Substitutions in a minibinder against proteinase inhibitor I36 SMPI

The target is proteinase inhibitor I36 SMPI from Streptomycetaceae, possibly a single domain of the protein. Its binding site consists of strands and neighbouring loops that offer backbone hydrogen bonds, aromatic rings and acidic side chains.

Target sequence: MNRKRRRFVCALALTTSLLTAVAAPGASADTAAASACAPGQVCFWPSPGFAGAPMASFELADSNVEQCVSLPEGVDALSFANRMDRYVTMYQSRECATEGDFSTYPGEGVYVPDVPYTVRAFEIWEKP

Starting binder, 63 residues: GVQLRFRSLTEAREFMREQRETGELKIVSAFQVRPEDDGASDEETRAAMREMIRFMEEARAAA

A model of the two together, with the target as the first chain:
Amino acid sequence: MNRKRRRFVCALALTTSLLTAVAAPGASADTAAASACAPGQVCFWPSPGFAGAPMASFELADSNVEQCVSLPEGVDALSFANRMDRYVTMYQSRECATEGDFSTYPGEGVYVPDVPYTVRAFEIWEKP
Amino acid sequence: GVQLRFRSLTEAREFMREQRETGELKIVSAFQVRPEDDGASDEETRAAMREMIRFMEEARAAA
């Protein structure tokens, strides 16, 4: 019976499998955002990847719709989640000025872990 | 998803007309509509935004 010495090479492949399991943090990040940002909220973090608690969170009942809502002074968001059932425009300008960048996102679980620009204000759109 | 950037209200409306004719609009991940330099009031811009949102919801319902 020849000893199966080639199977020691297969043991090294298992370490690669562990590395690939660790390499899927994106699903974890969305899960963390969902834990920290309740359904019906729009939430903002000062760091990418929804790190820690949201710096600011807003609910539809407590927000002016179709009006500029500035994030608090000194709050600059690098990730956000839109769990409202509304479209939300995210502005680089704290005054919602279109000289800065802006984009409109659907609702119902939009998670942006790395914003294309720093977000300083938003606007909630009514349902059509 | 698809990101759409419109340089004017006119461009956004032309896009919506064309997509209704083809019926092939995919779910959009984000969009931007810039007001025209010459004439878009805040109210005209808001009307165009509401029109685009309605269009996107119609497309999602038809998919």
């Amino acid at each position: 019976m020849n000893r199966k010495r080639r199977r020691f090479v297969c043991a090294l492949a298992l370490t690669t499998s562990l590395l690939t399991a660790v390499a899927a943090p994106g699903a974890s990040a969305d899960t963390a955002a969902a834990s920290a940002c309740a359904p019906g909220q729009v939430c903002f973090w000062p760091s990418p990847g929804f790190a820690g608690a949201p710096m600011a969170s807003f609910e539809l009942a407590d927000s002016n719709v179709e009006q500029c809502v500035s994030l608090p002074e000194g709050v600059d968001a690098l990730s956000f989640a839109n769990r409202m059932d509304r479209y939300v425009t995210m502005y680089q300008s704290r005054e919602c000025a279109t000289e800065g960048d802006f984009s409109t996102y659907p609702g119902e679980g939009v998670y942006v872990p790395d914003v294309p620009y720093t977000v300083r204000a938003f606007e909630i759109w009514e349902k059509p | 998803g698809v990101q759409l950037r419109f340089r004017s209200l006119t461009e956004a409306r032309e896009f919506m007309r064309e997509q209704r004719e083809t019926g092939e609009l995919k779910i959009v991940s984000a969009f931007q509509v810039r007001p025209e330099d010459d004439g878009a009031s805040d109210e005209e811009t808001r009307a165009a935004m509401r029109e685009m949102i309605r269009f996107m919801e119609e497309a999602r319902a038809a998919a």

All structures and changes in binding here are computed, not measured.

In the starting model, the binder's second strand lies along the target from Asp101 to Tyr105. Its second helix covers target Tyr87, Trp125 and Pro128 and forms salt bridges with target Glu66 and Glu123. This design is the current lead at the outset, and each mutant is made from whichever design then leads.

The predicted effect of R34V on binding, judged against the current lead, is a large reduction. On the second strand, binder Arg34 hydrogen-bonds to the backbone of target Thr98 and rests against Phe102. Valine only grazes Phe102, and the binder shifts. A short, branched, nonpolar side chain seems ill suited to this target loop.

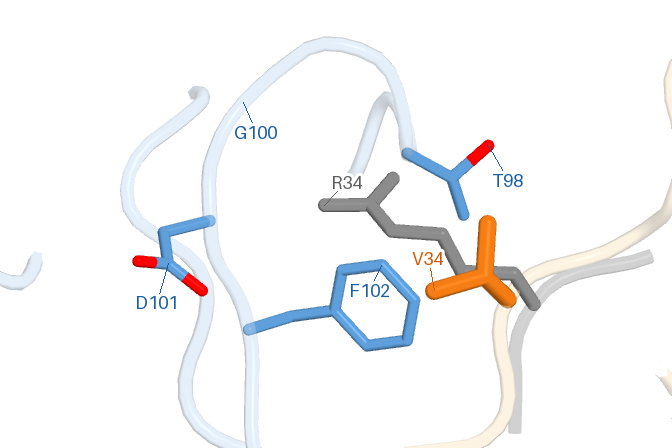
R34V, with the old side chain in gray, the new one in orange, and target Thr98, Asp101 and Phe102 in blue. The close-ups each come from a single predicted structure, whose polar contacts are dashed; the description keeps to bonds found in a majority of the models.

Against the target, the F31N form is predicted to perform far worse than the current lead. Binder Phe31, on the second strand, lies against target Tyr87 and Thr104 and pairs its backbone with that of Thr104. With asparagine, the binder cannot be placed reliably. The large ring probably helps hold the strand pairing together.

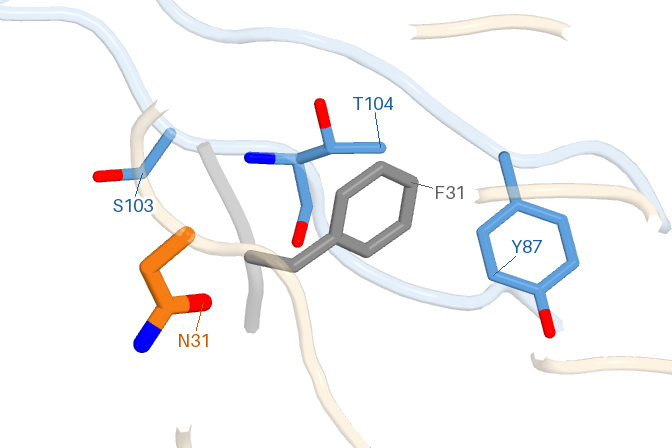
F31N with target Tyr87, Ser103 and Thr104.

Predicted affinity for the R5W mutant goes down sharply. Binder Arg5, on the first strand, forms a salt bridge with target Asp101, whereas tryptophan merely brushes target Ser103. Binder Arg34 gains a hydrogen bond to the backbone of target Gly100, apparently too little to replace the charge pair.

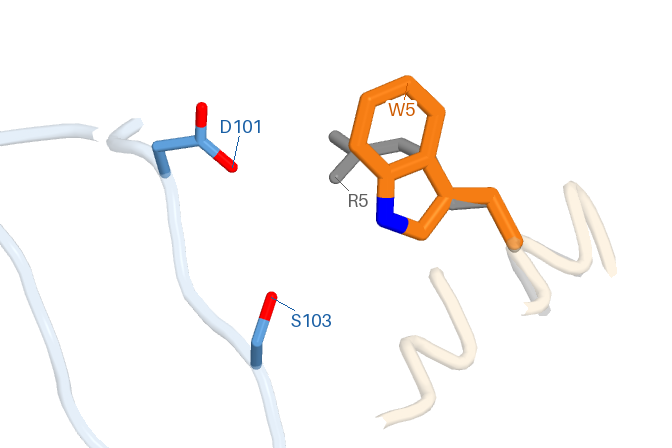
R5W with target Asp101 and Ser103.

What K26V does, basically, is boost predicted binding, and this mutant becomes the current lead. Neither lysine nor valine keeps a contact with the target from this binder loop, so the interface does not explain the gain.

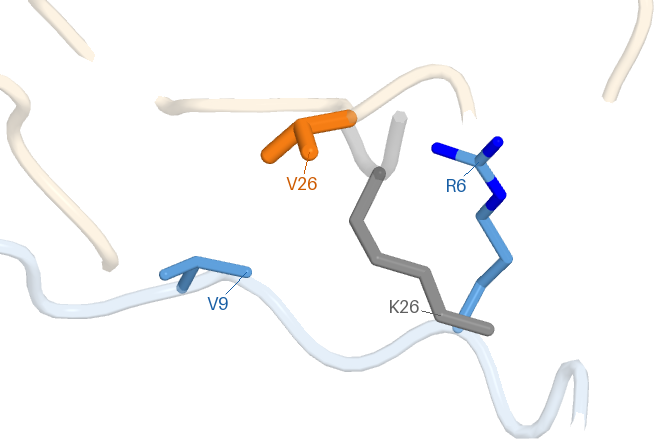
K26V with target Arg6 and Val9, the old binder overlaid on the new pose.

Judged against the current lead, the computed effect of F31Y is a large loss of binding. Tyrosine keeps the backbone pairing and packing with target Thr104 but not the contact with Tyr87. The binder shifts, its Arg34 trading target Thr98 and Phe102 for a salt bridge with Asp101, and its Met49 leaving target Thr104. The added hydroxyl may not fit where the plain ring sits.

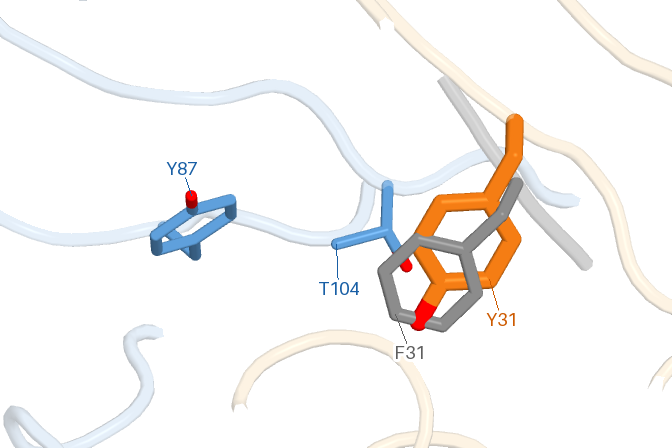
F31Y with target Tyr87 and Thr104.

The Q32Y form binds far worse than the current lead in the model. Binder Gln32, on the second strand, hydrogen-bonds to target Asp101 and the backbone of Phe102. Tyrosine leans on target Phe102 and Ser103 without those bonds, the binder moves, and its Arg34 loses target Thr98 and Phe102. New packing here and along the second helix seems a poor exchange for the amide's hydrogen bonds.

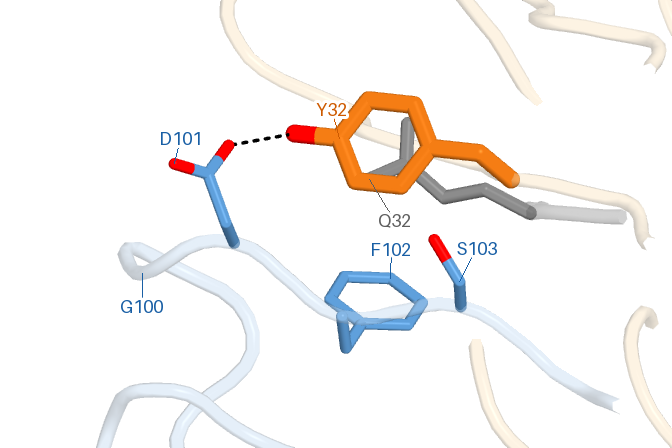
Q32Y with target Asp101, Phe102 and Ser103.

Predicted affinity for the R60L mutant falls steeply. Binder Arg60, late in the second helix, only skims target Tyr87 and Pro106, and leucine skims Tyr87 alone. The binder repositions, gaining contacts with target Thr98 and Asp101, while its Met49 and Met56 come off target Thr104 and Tyr87, respectively. The faint contacts at position 60 do not themselves explain so large a loss.

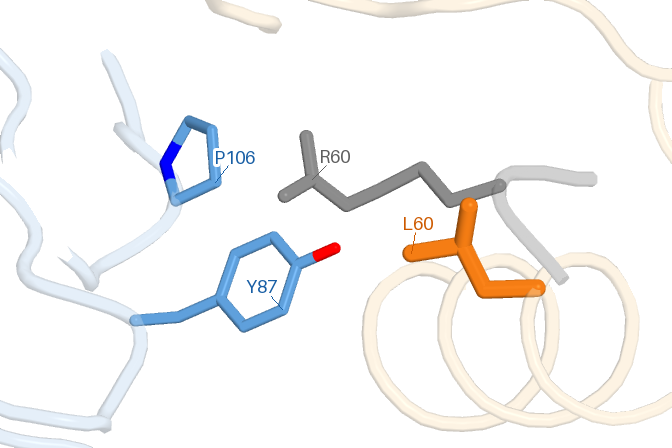
R60L with target Tyr87 and Pro106.

What V26S does is greatly reduce predicted binding. Serine, like valine, has no lasting target contact in this binder loop. Since valine outperforms both lysine and serine, a branched hydrophobic residue here may support the binder's own fold.

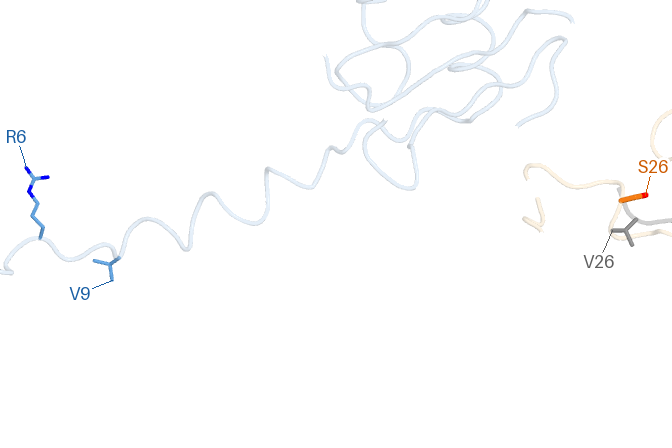
V26S with target Arg6 and Val9.

The modelled effect of E57R on binding is about neutral, so the current lead stays. Binder Glu57, on the second helix, touches and hydrogen-bonds to target Tyr87. Arginine loses that bond but lies against target Tyr87, Lys127 and Pro128, while binder Arg60 settles on target Pro106. The added packing may offset the lost bond and the like charge of Lys127.

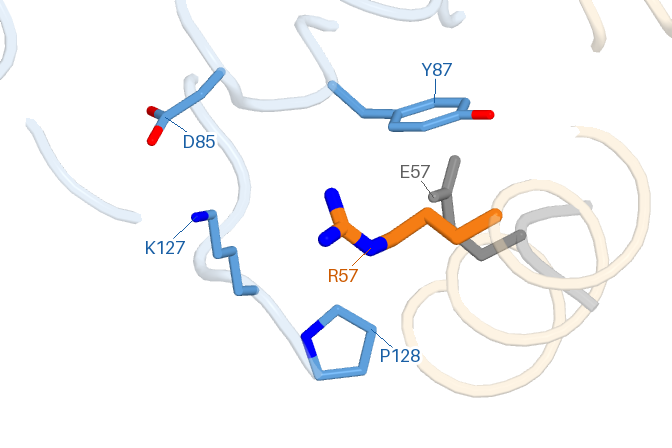
E57R with target Tyr87, Lys127 and Pro128.

Against the target, the A12V form is predicted to perform better than the current lead, and it is carried forward alongside K26V. Neither residue keeps a target contact from this position in the binder's first helix. Better packing within the binder is possible, but the contacts give no explanation.

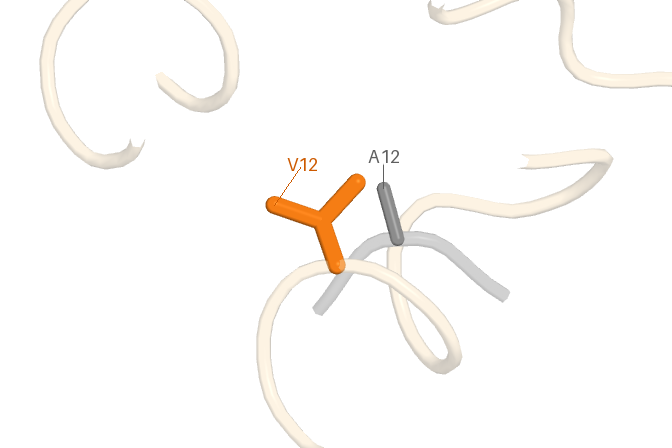
A12V, with no target residue near enough to be drawn.

Predicted affinity for the R5Y mutant goes down. Tyrosine gives up the salt bridge to target Asp101 and finds no stable partner, although binder Arg46 gains a hydrogen bond to the backbone of target Glu66 and binder Glu57 meets target Pro128. Both aromatic substitutions at position 5 lose ground, suggesting that the positive charge matters.

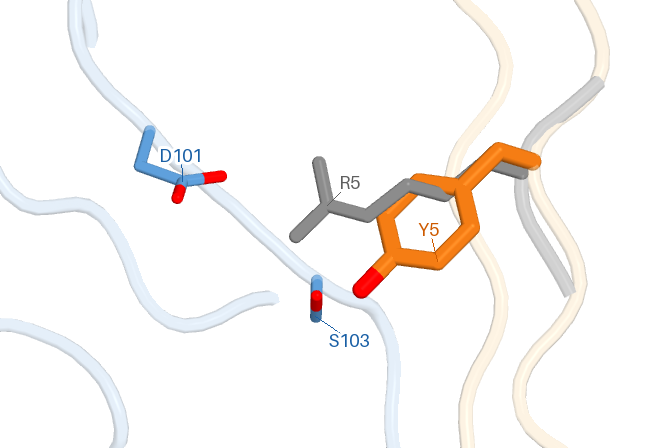
R5Y with target Asp101 and Ser103.

What I53M does is strengthen predicted binding, and it joins A12V/K26V in the current lead. On the binder's second helix, methionine keeps isoleucine's contacts with target Tyr87, Trp125 and Pro128, and its backbone now hydrogen-bonds to Tyr87. Binder Met49 loses target Thr104. The flexible, unbranched side chain may fit more easily among these rings.

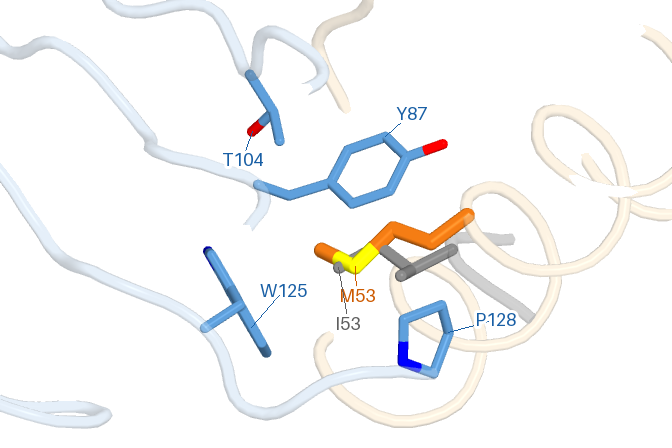
I53M with target Tyr87, Trp125 and Pro128.

The predicted effect of A30V on binding is roughly neutral, and it is not kept. On the second strand, binder Ala30 sits against target Tyr105, and valine reaches Ser103 as well. There appears to be room for extra bulk but little reward for it.

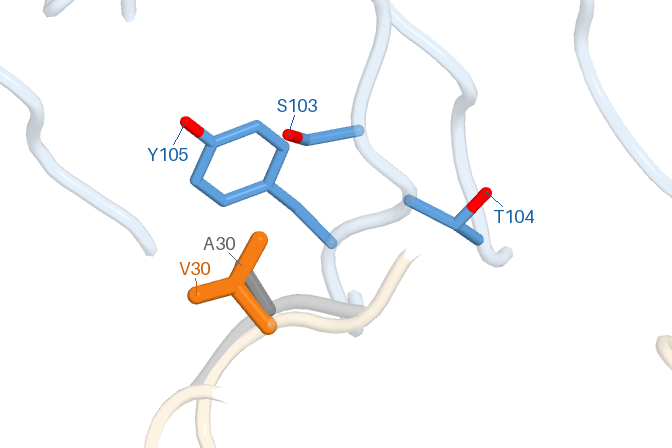
A30V with target Ser103, Thr104 and Tyr105.

The R46L form is expected to bind far worse than the current lead. Binder Arg46, on the second helix, forms salt bridges with target Glu66 and Glu123 and lies against Trp125. The mutant docks differently, with leucine against target Ala36 and Trp45. Charge pairing with the acidic patch probably helps fix the helix at its site.

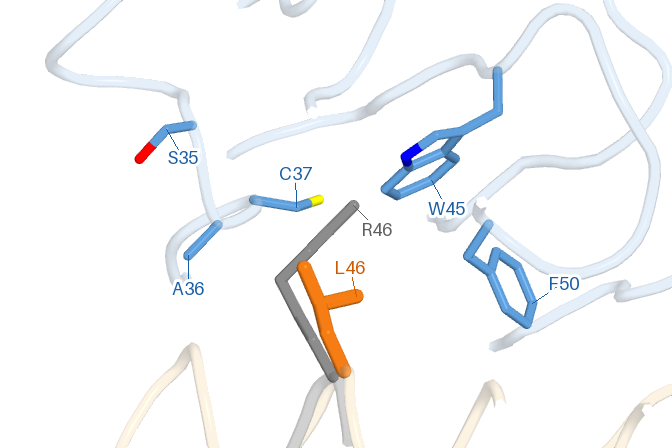
R46L with target Ala36, Trp45 and Phe50, the old binder overlaid on the new pose.

Predicted affinity for the M49V mutant stays about the same, and the current lead is unchanged. From the binder's second helix, valine contacts target Trp125 as methionine does. The hydrogen bond from the backbone of binder Met53 to target Tyr87 disappears without evident cost, so that bond may not be the source of the I53M gain.

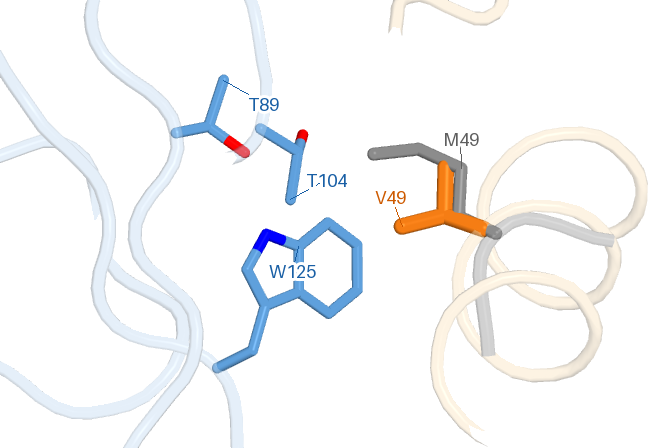
M49V with target Thr89, Thr104 and Trp125.

What R34N does, basically, is leave predicted binding as it was, so arginine stays. Asparagine loses the hydrogen bond to target Thr98 but remains against Phe102. Valine, tried in an earlier lead, loses the bond and most of that packing, which suggests that Phe102 is the more important partner.

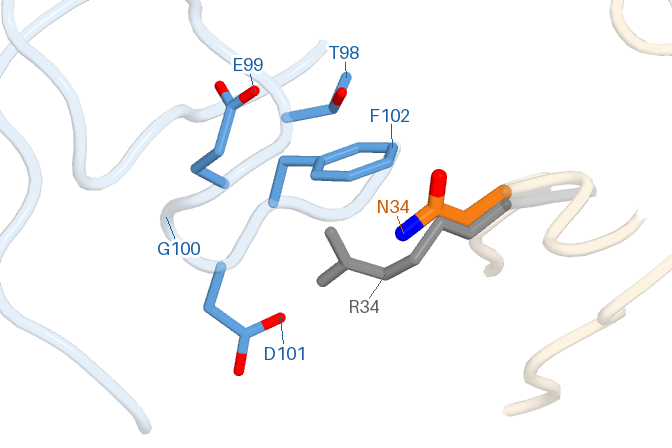
R34N with target Thr98, Asp101 and Phe102.

The best design overall is A12V/K26V/I53M. It is predicted to bind far better than the start, and its interface is modelled with confidence.

Final binder: GVQLRFRSLTEVREFMREQRETGELVIVSAFQVRPEDDGASDEETRAAMREMMRFMEEARAAA

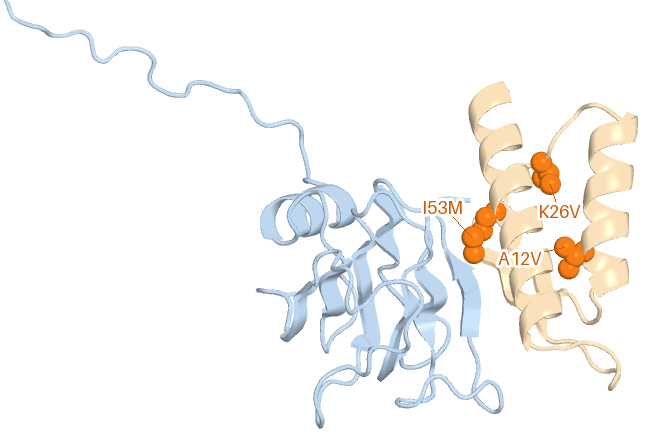
The final complex, with the target in pale blue, the binder in pale orange and the substituted side chains as orange spheres.

The predictions favor a binder that pairs a strand with target Thr104 and lays a helix over target Tyr87, Trp125 and Pro128. On the binder's strand, they favor the plain ring of Phe31, the hydrogen-bonding amide of Gln32, and a residue at 34 that stays against target Phe102, either arginine or asparagine. On the helix, methionine is preferred to isoleucine at 53. Positive charges belong opposite the acidic residues, with binder Arg5 facing target Asp101 and binder Arg46 facing target Glu66 and Glu123. Binder Arg50 also pairs with target Glu66 but is untested.

Outside the interface, the models prefer valine at binder positions 12 and 26, and within it they tolerate A30V, M49V and E57R individually. They argue against aromatics at binder position 5, serine at 26, asparagine or tyrosine at 31, tyrosine at 32, valine at 34, and leucine in place of Arg46 or even the lightly engaged Arg60.